Biochemist: Which surface of the target, the Sm-like protein LSM5, does this nanobody cover?

Structural biologist: It covers strands bearing hydrophobic side chains, their neighboring loops and the acidic C-terminal tail. Every structure and effect we discuss is predicted, and none rests on binding measurements.

Biochemist: The target sequence is: MANNPSQLLPSELIDRCIGSKIWVIMKGDKELVGILKGFDVYVNMVLEDVTEYEITAEGRRVTKLDQILLNGNNIAILVPGGSPEDGE

The starting nanobody, numbered sequentially rather than by an antibody scheme, is: QVQLVESGGGLVQAGGSLRLSCGASGTNFIIIRMGWYRQASGKQRELVASINIVGGELYADSVKGRFTISRDNAKNTVYLQMNSLKPEDTAVYYCKAHVLRGRRAYSYWGQGTQVTVSS

Modelled complex:
């Protein structure tokens, strides 16, 4: 609960994404898009119907995953309702 | 919108060095990764080096140990230090930025700068 109405808590933002697609920009060269099913206090996340994008020296690699537990330490940016558009 | 401005290309003898720079300007964007691609005449454009959101570096095998990418976060600028240049490094070098803007990713390319390595 925020004591200042103009303040948005991180957990409040993430809570609003449960059941919806979320774009996860990782600290490395990976990005994920998936449906957020839940998260814990460390922002470890359960994602479903995941598409993983990885930038490699040989080009972009795309991998489909059914369900994963994502370690919160590896997350740089969360984008509610967003997705990577760049295929290059 | 985001604009990329490249500089530092030119003609150099084999064994020489060049330093490329690329500045990103504009509003309301976050750089996810930025880097350099090159295209030799008649060939496909290929990744040379990139630097990700936390400063992790990725290099093509053909340039490892000779090229170094670096970043000045305050200026949204990346540099490519190219040492021990070979004739096969001759190409147009393009800066690319993969950015977050709004809720989407966008790719921006520079105009390209010619690098020519004479034997």

I begin with L100Y in the binder's CDR3, where leucine rests against the target's W23, I77 and V79. What happens?

Structural biologist: It is predicted to be very damaging, and the starting design remains the current lead. No reliable pose emerges. Tyrosine may be too bulky or polar for this hydrophobic patch.

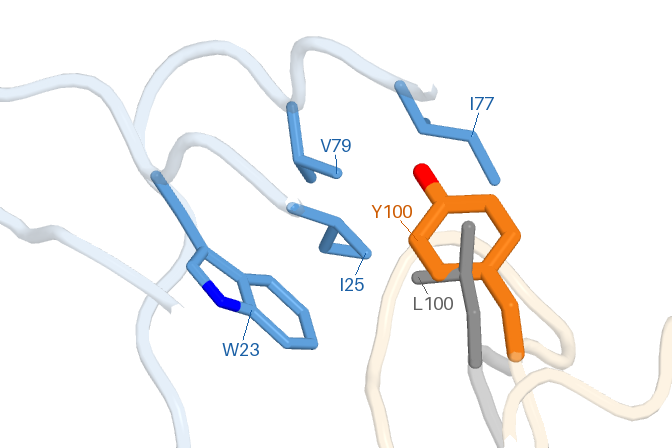
L100Y overlaid on the starting pose near W23, I25, I77 and V79, with the old side chain gray, the new one orange and target residues blue. These views use one predicted model apiece and draw its polar contacts as dashes; the text counts only contacts that most of the models share.

Biochemist: Also in CDR3, H98 hydrogen-bonds to the target's E31. What about H98R?

Structural biologist: This candidate outperforms in silico and becomes the current lead. Arginine forms salt bridges with the target's E31 and D86 and a hydrogen bond to its P84 backbone, although binder R33 loses its bridge to E31. Reaching the tail probably helps.

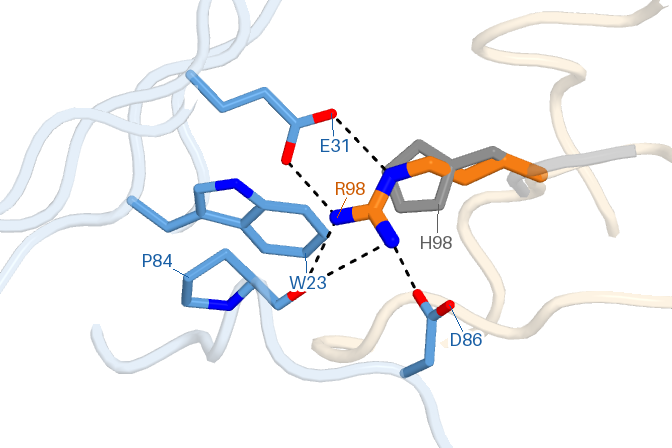
H98R with target W23, E31, P84 and D86.

Biochemist: What does L100I do at the patch formed by the target's W23, I77 and V79?

Structural biologist: It is predicted to be tolerated, without displacing the current lead. Isoleucine trades target V79 for I25, and binder I30 loses contact with target I77. An aliphatic side chain of the same size apparently serves about as well.

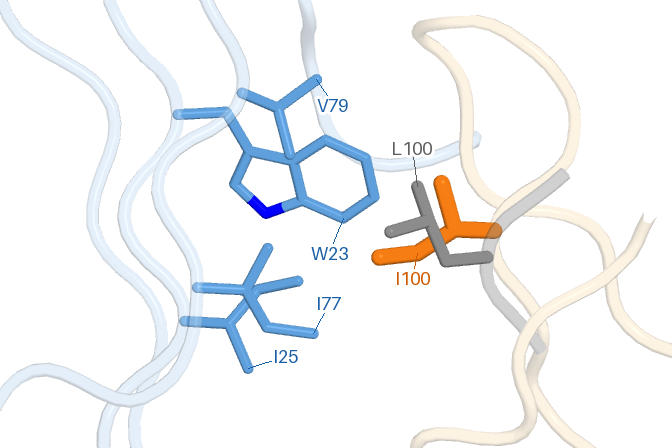
L100I with target W23, I25, I77 and V79.

Biochemist: CDR3's R104 only grazes the target's W23, S83 and E85 through G87. And R104S?

Structural biologist: Predicted binding is essentially unchanged, so arginine stays. Serine still brushes target W23, S83 and G87, suggesting that the long, charged side chain adds little here.

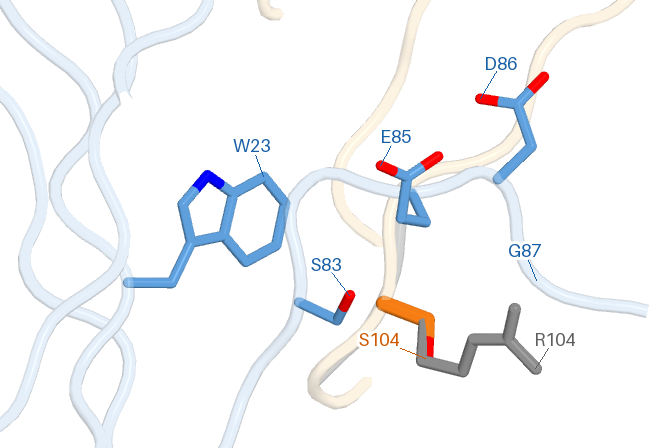
R104S with target W23, S83, E85, D86 and G87.

Biochemist: Next come L58V and R103L together. CDR2's L58 lies against target I55, T56 and A57. CDR3's R103 touches target V79 and hydrogen-bonds to the backbone at P80 and S83.

Structural biologist: The pair is predicted to weaken binding sharply and is dropped. Valine hardly reaches the target, L103 keeps V79 and S83 but loses the P80 bond, and binder I53 leaves target A76. Either edit could be responsible.

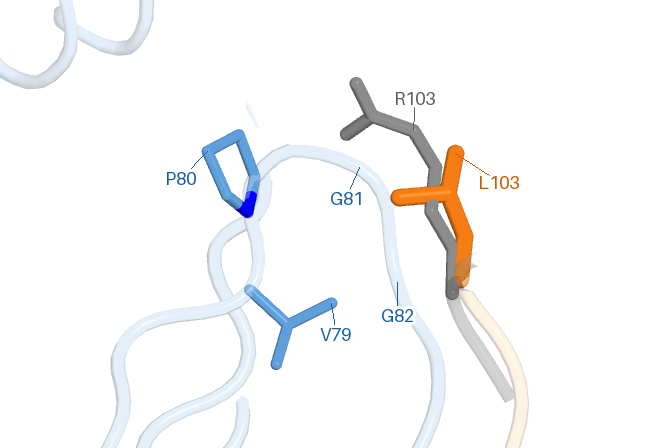
R103L with target V79, P80, G81 and G82.

Biochemist: What if L58N alone replaces the leucine against target I55, T56 and A57?

Structural biologist: It underperforms in silico, so leucine stays. Asparagine merely skims target D29, though binder R33 regains its bridge to E31. Losing the nonpolar contact with that strand and loop is the likely cost.

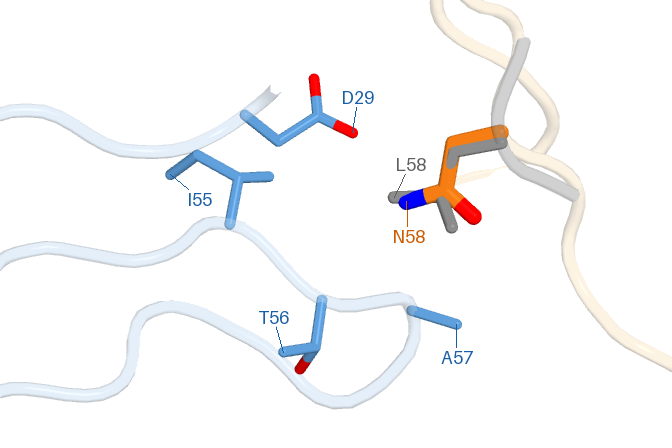
L58N with target D29, I55, T56 and A57.

Biochemist: Y106 in CDR3 leans on the target's G87. How does Y106S fare?

Structural biologist: The edit is predicted to be damaging and is not kept. Serine only grazes target D86, and a new contact between binder L47 and target A57 does not compensate. The ring may give the tail a surface to settle against.

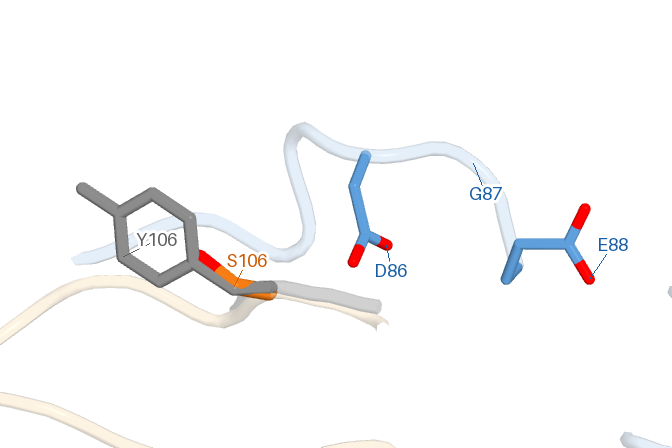
Y106S with target D86, G87 and E88.

Biochemist: Binder R98 pairs with target E31 and D86 and bonds to the P84 backbone. What does R98Y bring?

Structural biologist: It is predicted to strengthen binding, giving us a new current lead. Tyrosine both hydrogen-bonds to target E31 and lies against it. Binder R33 recovers its E31 bridge, binder L47 meets target A57, and binder A105 makes a backbone bond with target S83. A neutral ring may let E31 engage tyrosine and R33 together.

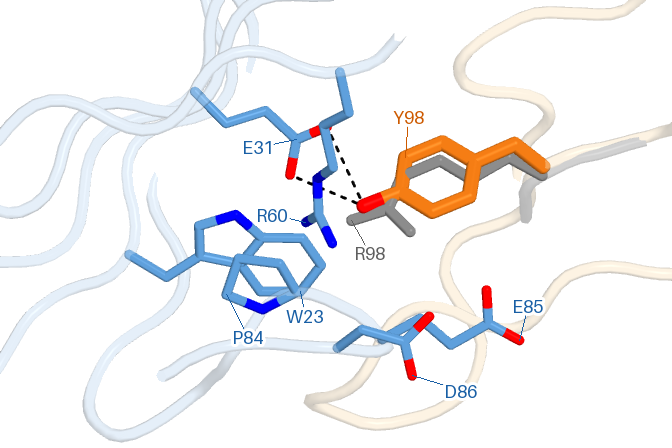
R98Y with target W23, E31, R60, P84, E85 and D86.

Biochemist: Now take L58G with R103L. The binder's L58 contacts target I55 and T56, while its R103 touches V79 and shares a backbone bond with S83.

Structural biologist: This candidate underperforms badly in silico and is set aside. It has no dependable pose from which to read contacts. Glycine removes the side chain at 58 and leucine the charge at 103, but their effects cannot be separated.

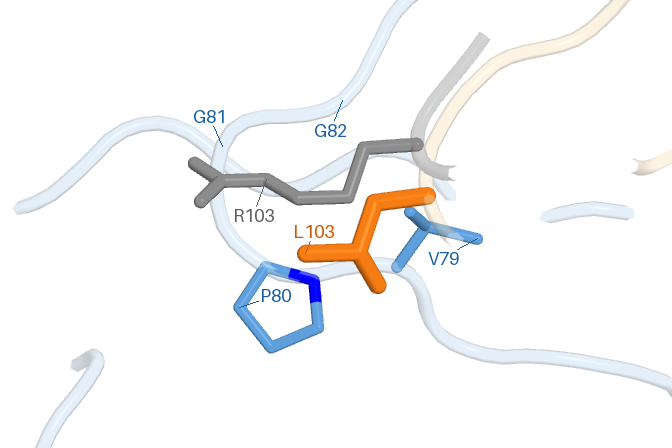
R103L overlaid on the earlier design's pose near target V79, P80, G81 and G82.

Biochemist: What about R103K with A105G? Binder R103 has those same contacts, and CDR3's A105 sits against target W23, P84 and E85, with a backbone bond to S83.

Structural biologist: Together they are predicted to be advantageous, and both enter the current lead. Lysine keeps V79 and S83 and adds a bond to the target's P80 backbone. Glycine retains only the S83 bond. Binder Y98 gains a bond to the target's E85 backbone, while binder L47 leaves A57. The tail may fit CDR3 better, though neither edit can take the credit alone.

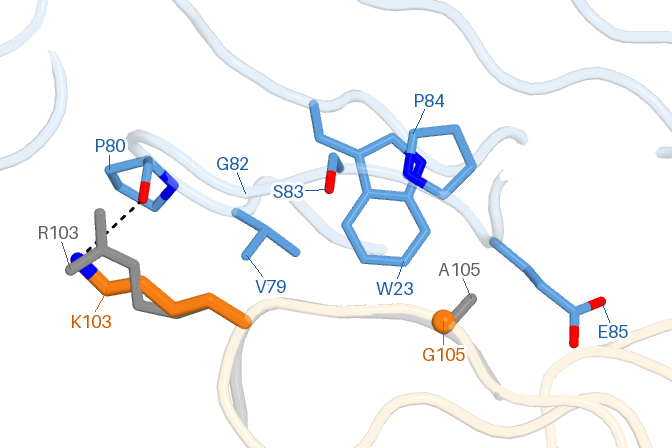
R103K and A105G with target W23, V79, P80, S83, P84 and E85.

Biochemist: Binder R104 now hydrogen-bonds to target S83. What follows from R104G?

Structural biologist: A large loss of binding is predicted, with no trustworthy pose, so arginine stays. Since serine is tolerated in an earlier design, charge may not be the issue. A glycine next to the binder's G105 could leave the loop too flexible.

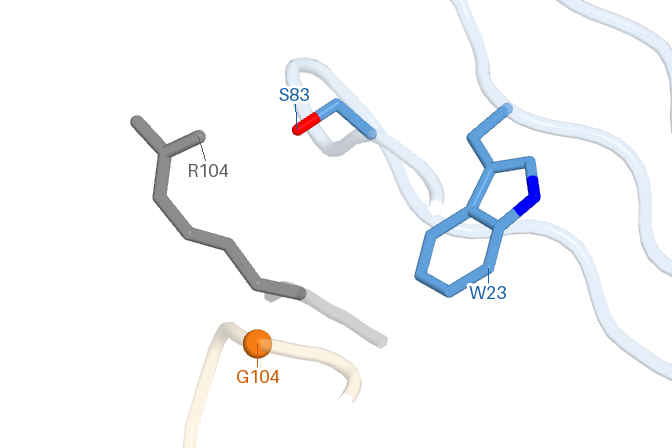
R104G overlaid on the earlier design's pose near target W23 and S83.

Biochemist: Consider K96V with Y98H. CDR3's K96 forms a salt bridge with target E88, and Y98 engages target E31 and the E85 backbone.

Structural biologist: The combination is predicted to be very damaging and is discarded. Valine makes no lasting contact, histidine only brushes target W23, E31 and P84, and binder S107 loses its bonds to target E85. A weaker grip on the tail seems likely, from either edit or both.

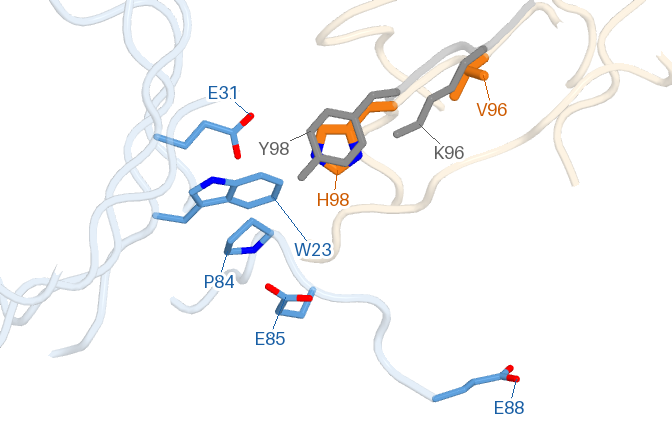
Y98H and K96V with target W23, E31, P84, E85 and E88.

Biochemist: In CDR2, V54 touches target K27, and L58 touches I55 and T56. How do V54Y and L58R behave together?

Structural biologist: They underperform by a wide margin in silico, and neither is kept. Tyrosine adds target A76, while arginine bridges to D29 and bonds to the I55 backbone. Binder R33 also pairs with D29, but binder I30 and N52 lose their contacts with target I77 and G28. The new polar links may not repay the lost packing, and neither edit is isolated.

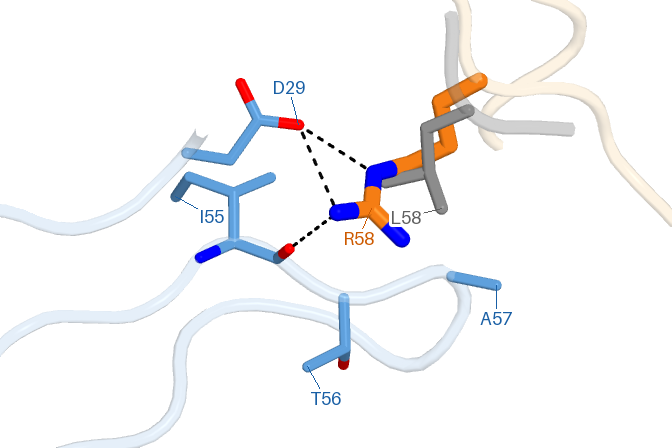
L58R with target D29, I55, T56 and A57.

Biochemist: Binder G105 has just its backbone bond to target S83. What about G105R?

Structural biologist: It is predicted to weaken binding greatly, so glycine remains. Arginine contacts target W23 and P84, bridges to E31 and bonds to the tail backbone, but comes near the target's positive R60. Binder R33 switches from E31 to D29, and binder I30 and N52 again lose their packing. The large cation probably crowds a spot suited to small residues.

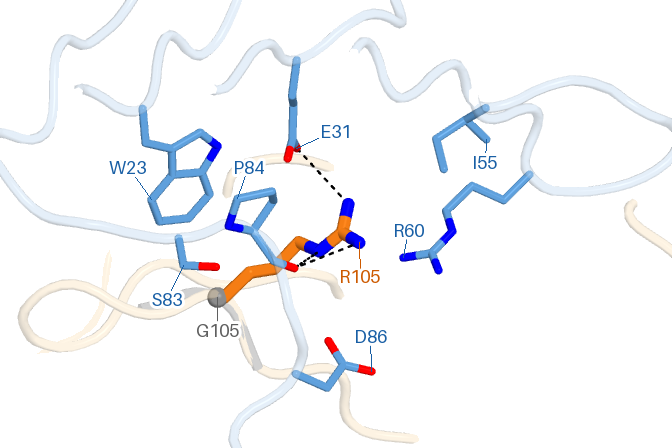
G105R with target W23, E31, R60, S83, P84 and D86.

Biochemist: Next are I30L and K96Y. CDR1's I30 rests on target I77, and binder K96 pairs with target E88.

Structural biologist: This pair underperforms in silico and is not adopted. Leucine scarcely reaches I77 and tyrosine finds no steady partner, although binder L47 regains target A57. The looser fit, the missing salt bridge or both could explain it.

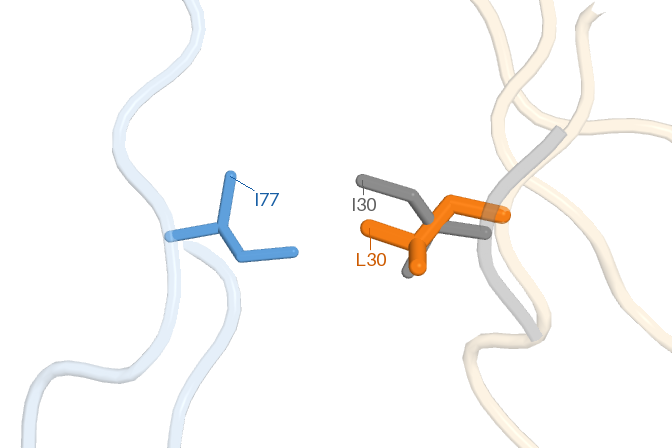
I30L with target I77.

Biochemist: CDR2's Y59 has only a glancing contact with target A57. Does Y59V matter?

Structural biologist: The prediction is that it is tolerated, and the current lead stands. Valine has no persistent target contact, which fits a position at the edge of the interface.

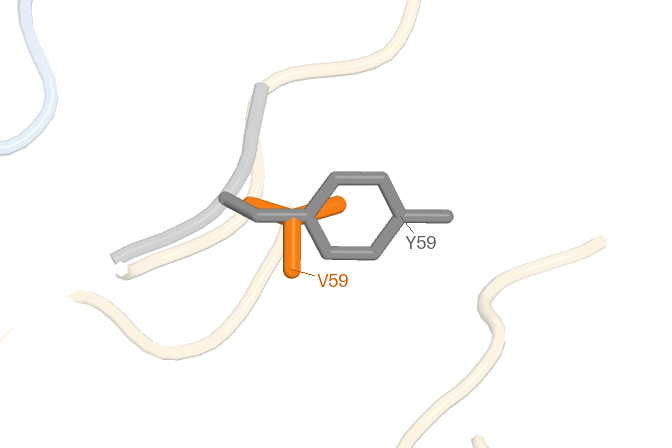
Y59V, with no target residue close enough to be drawn.

Biochemist: Binder K103 lies along target V79 and bonds to the backbone at P80 and S83. What does K103W do?

Structural biologist: It is predicted to be highly damaging, so lysine is retained. Tryptophan touches V79 and P80 and keeps the S83 bond, but loses the hydrogen bond to P80. A rigid, neutral ring seems a poor substitute for a flexible, positive side chain here.

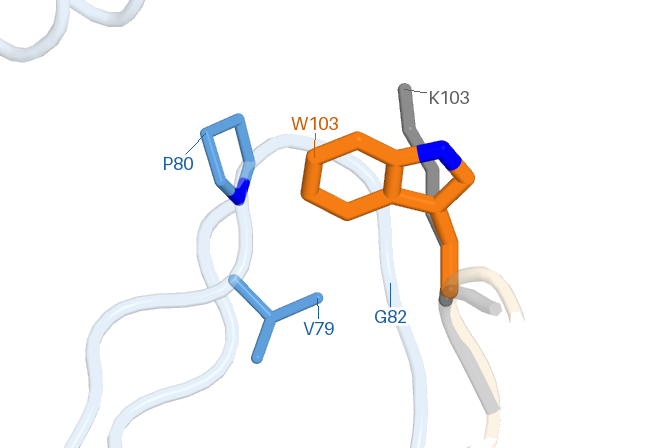
K103W with target V79, P80 and G82.

Biochemist: And Y98R, replacing the binder tyrosine that engages target E31 and the E85 backbone?

Structural biologist: That edit is predicted to weaken binding, and tyrosine stays. Arginine bridges to E31 and bonds to the P84 backbone, but binder S107 loses its bonds to target E85. Tyrosine wins the comparison in both backgrounds, perhaps because it positions the tail better.

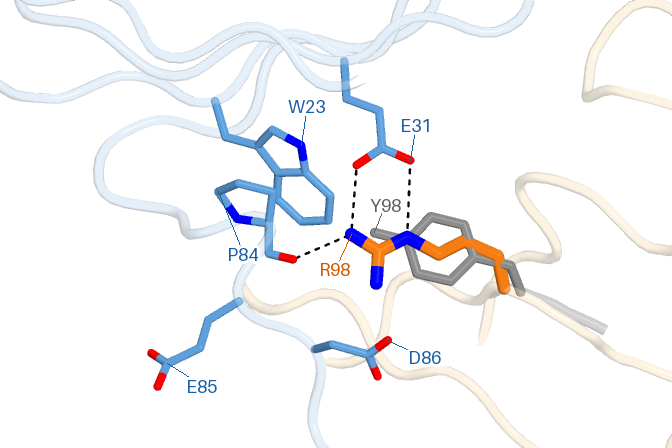
Y98R with target W23, E31, P84, E85 and D86.

Biochemist: What about K103G, at the binder lysine touching target V79, P80 and S83?

Structural biologist: It underperforms in silico and is not carried forward. Only the backbone bond with S83 survives, which suggests that lysine's side-chain contacts with V79 and P80 contribute.

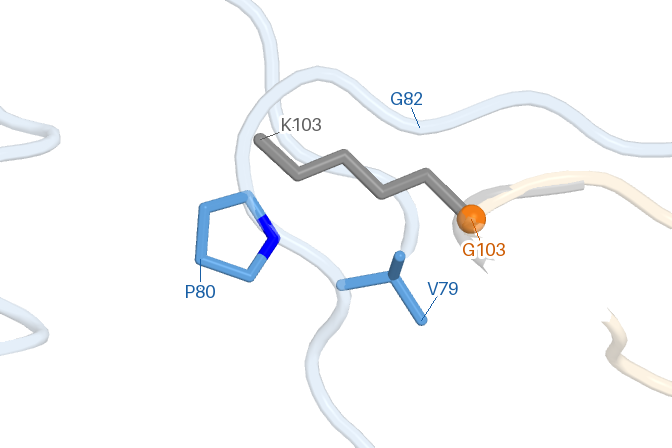
K103G with target V79, P80 and G82.

Biochemist: Which design comes out best overall?

Structural biologist: The one carrying H98Y, R103K and A105G relative to the start. It greatly outperforms the starting design in silico, with a confidently predicted interface. Its sequence is: QVQLVESGGGLVQAGGSLRLSCGASGTNFIIIRMGWYRQASGKQRELVASINIVGGELYADSVKGRFTISRDNAKNTVYLQMNSLKPEDTAVYYCKAYVLRGKRGYSYWGQGTQVTVSS

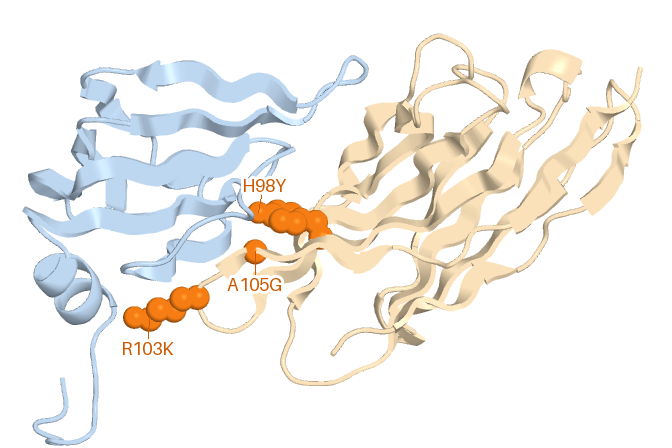
The final complex, with the target pale blue, the binder pale orange and side chains that differ from the start as orange spheres.

Biochemist: So what does this target want from a binder?

Structural biologist: The predictions favor aliphatic side chains against its hydrophobic strands: leucine or isoleucine at binder 100 by target W23 and I77, with binder I30, I32 and I53 alongside, and leucine at 58 against target I55 and T56. Target E31 is best served by binder Y98 together with R33.

Along the tail, they favor a flexible, positive residue at binder 103, a small one at 105 and tyrosine at 106. Binder K96 and S107 hold target E88 and E85, though neither is changed on its own. Position 59 accepts valine, and 104 accepts serine in an earlier design.

They argue against tyrosine at 100, tryptophan at 103, glycine at 103 or 104, arginine at 105 and asparagine at 58. Even on this acidic surface, an added salt bridge is not predicted to help when the surrounding fit suffers.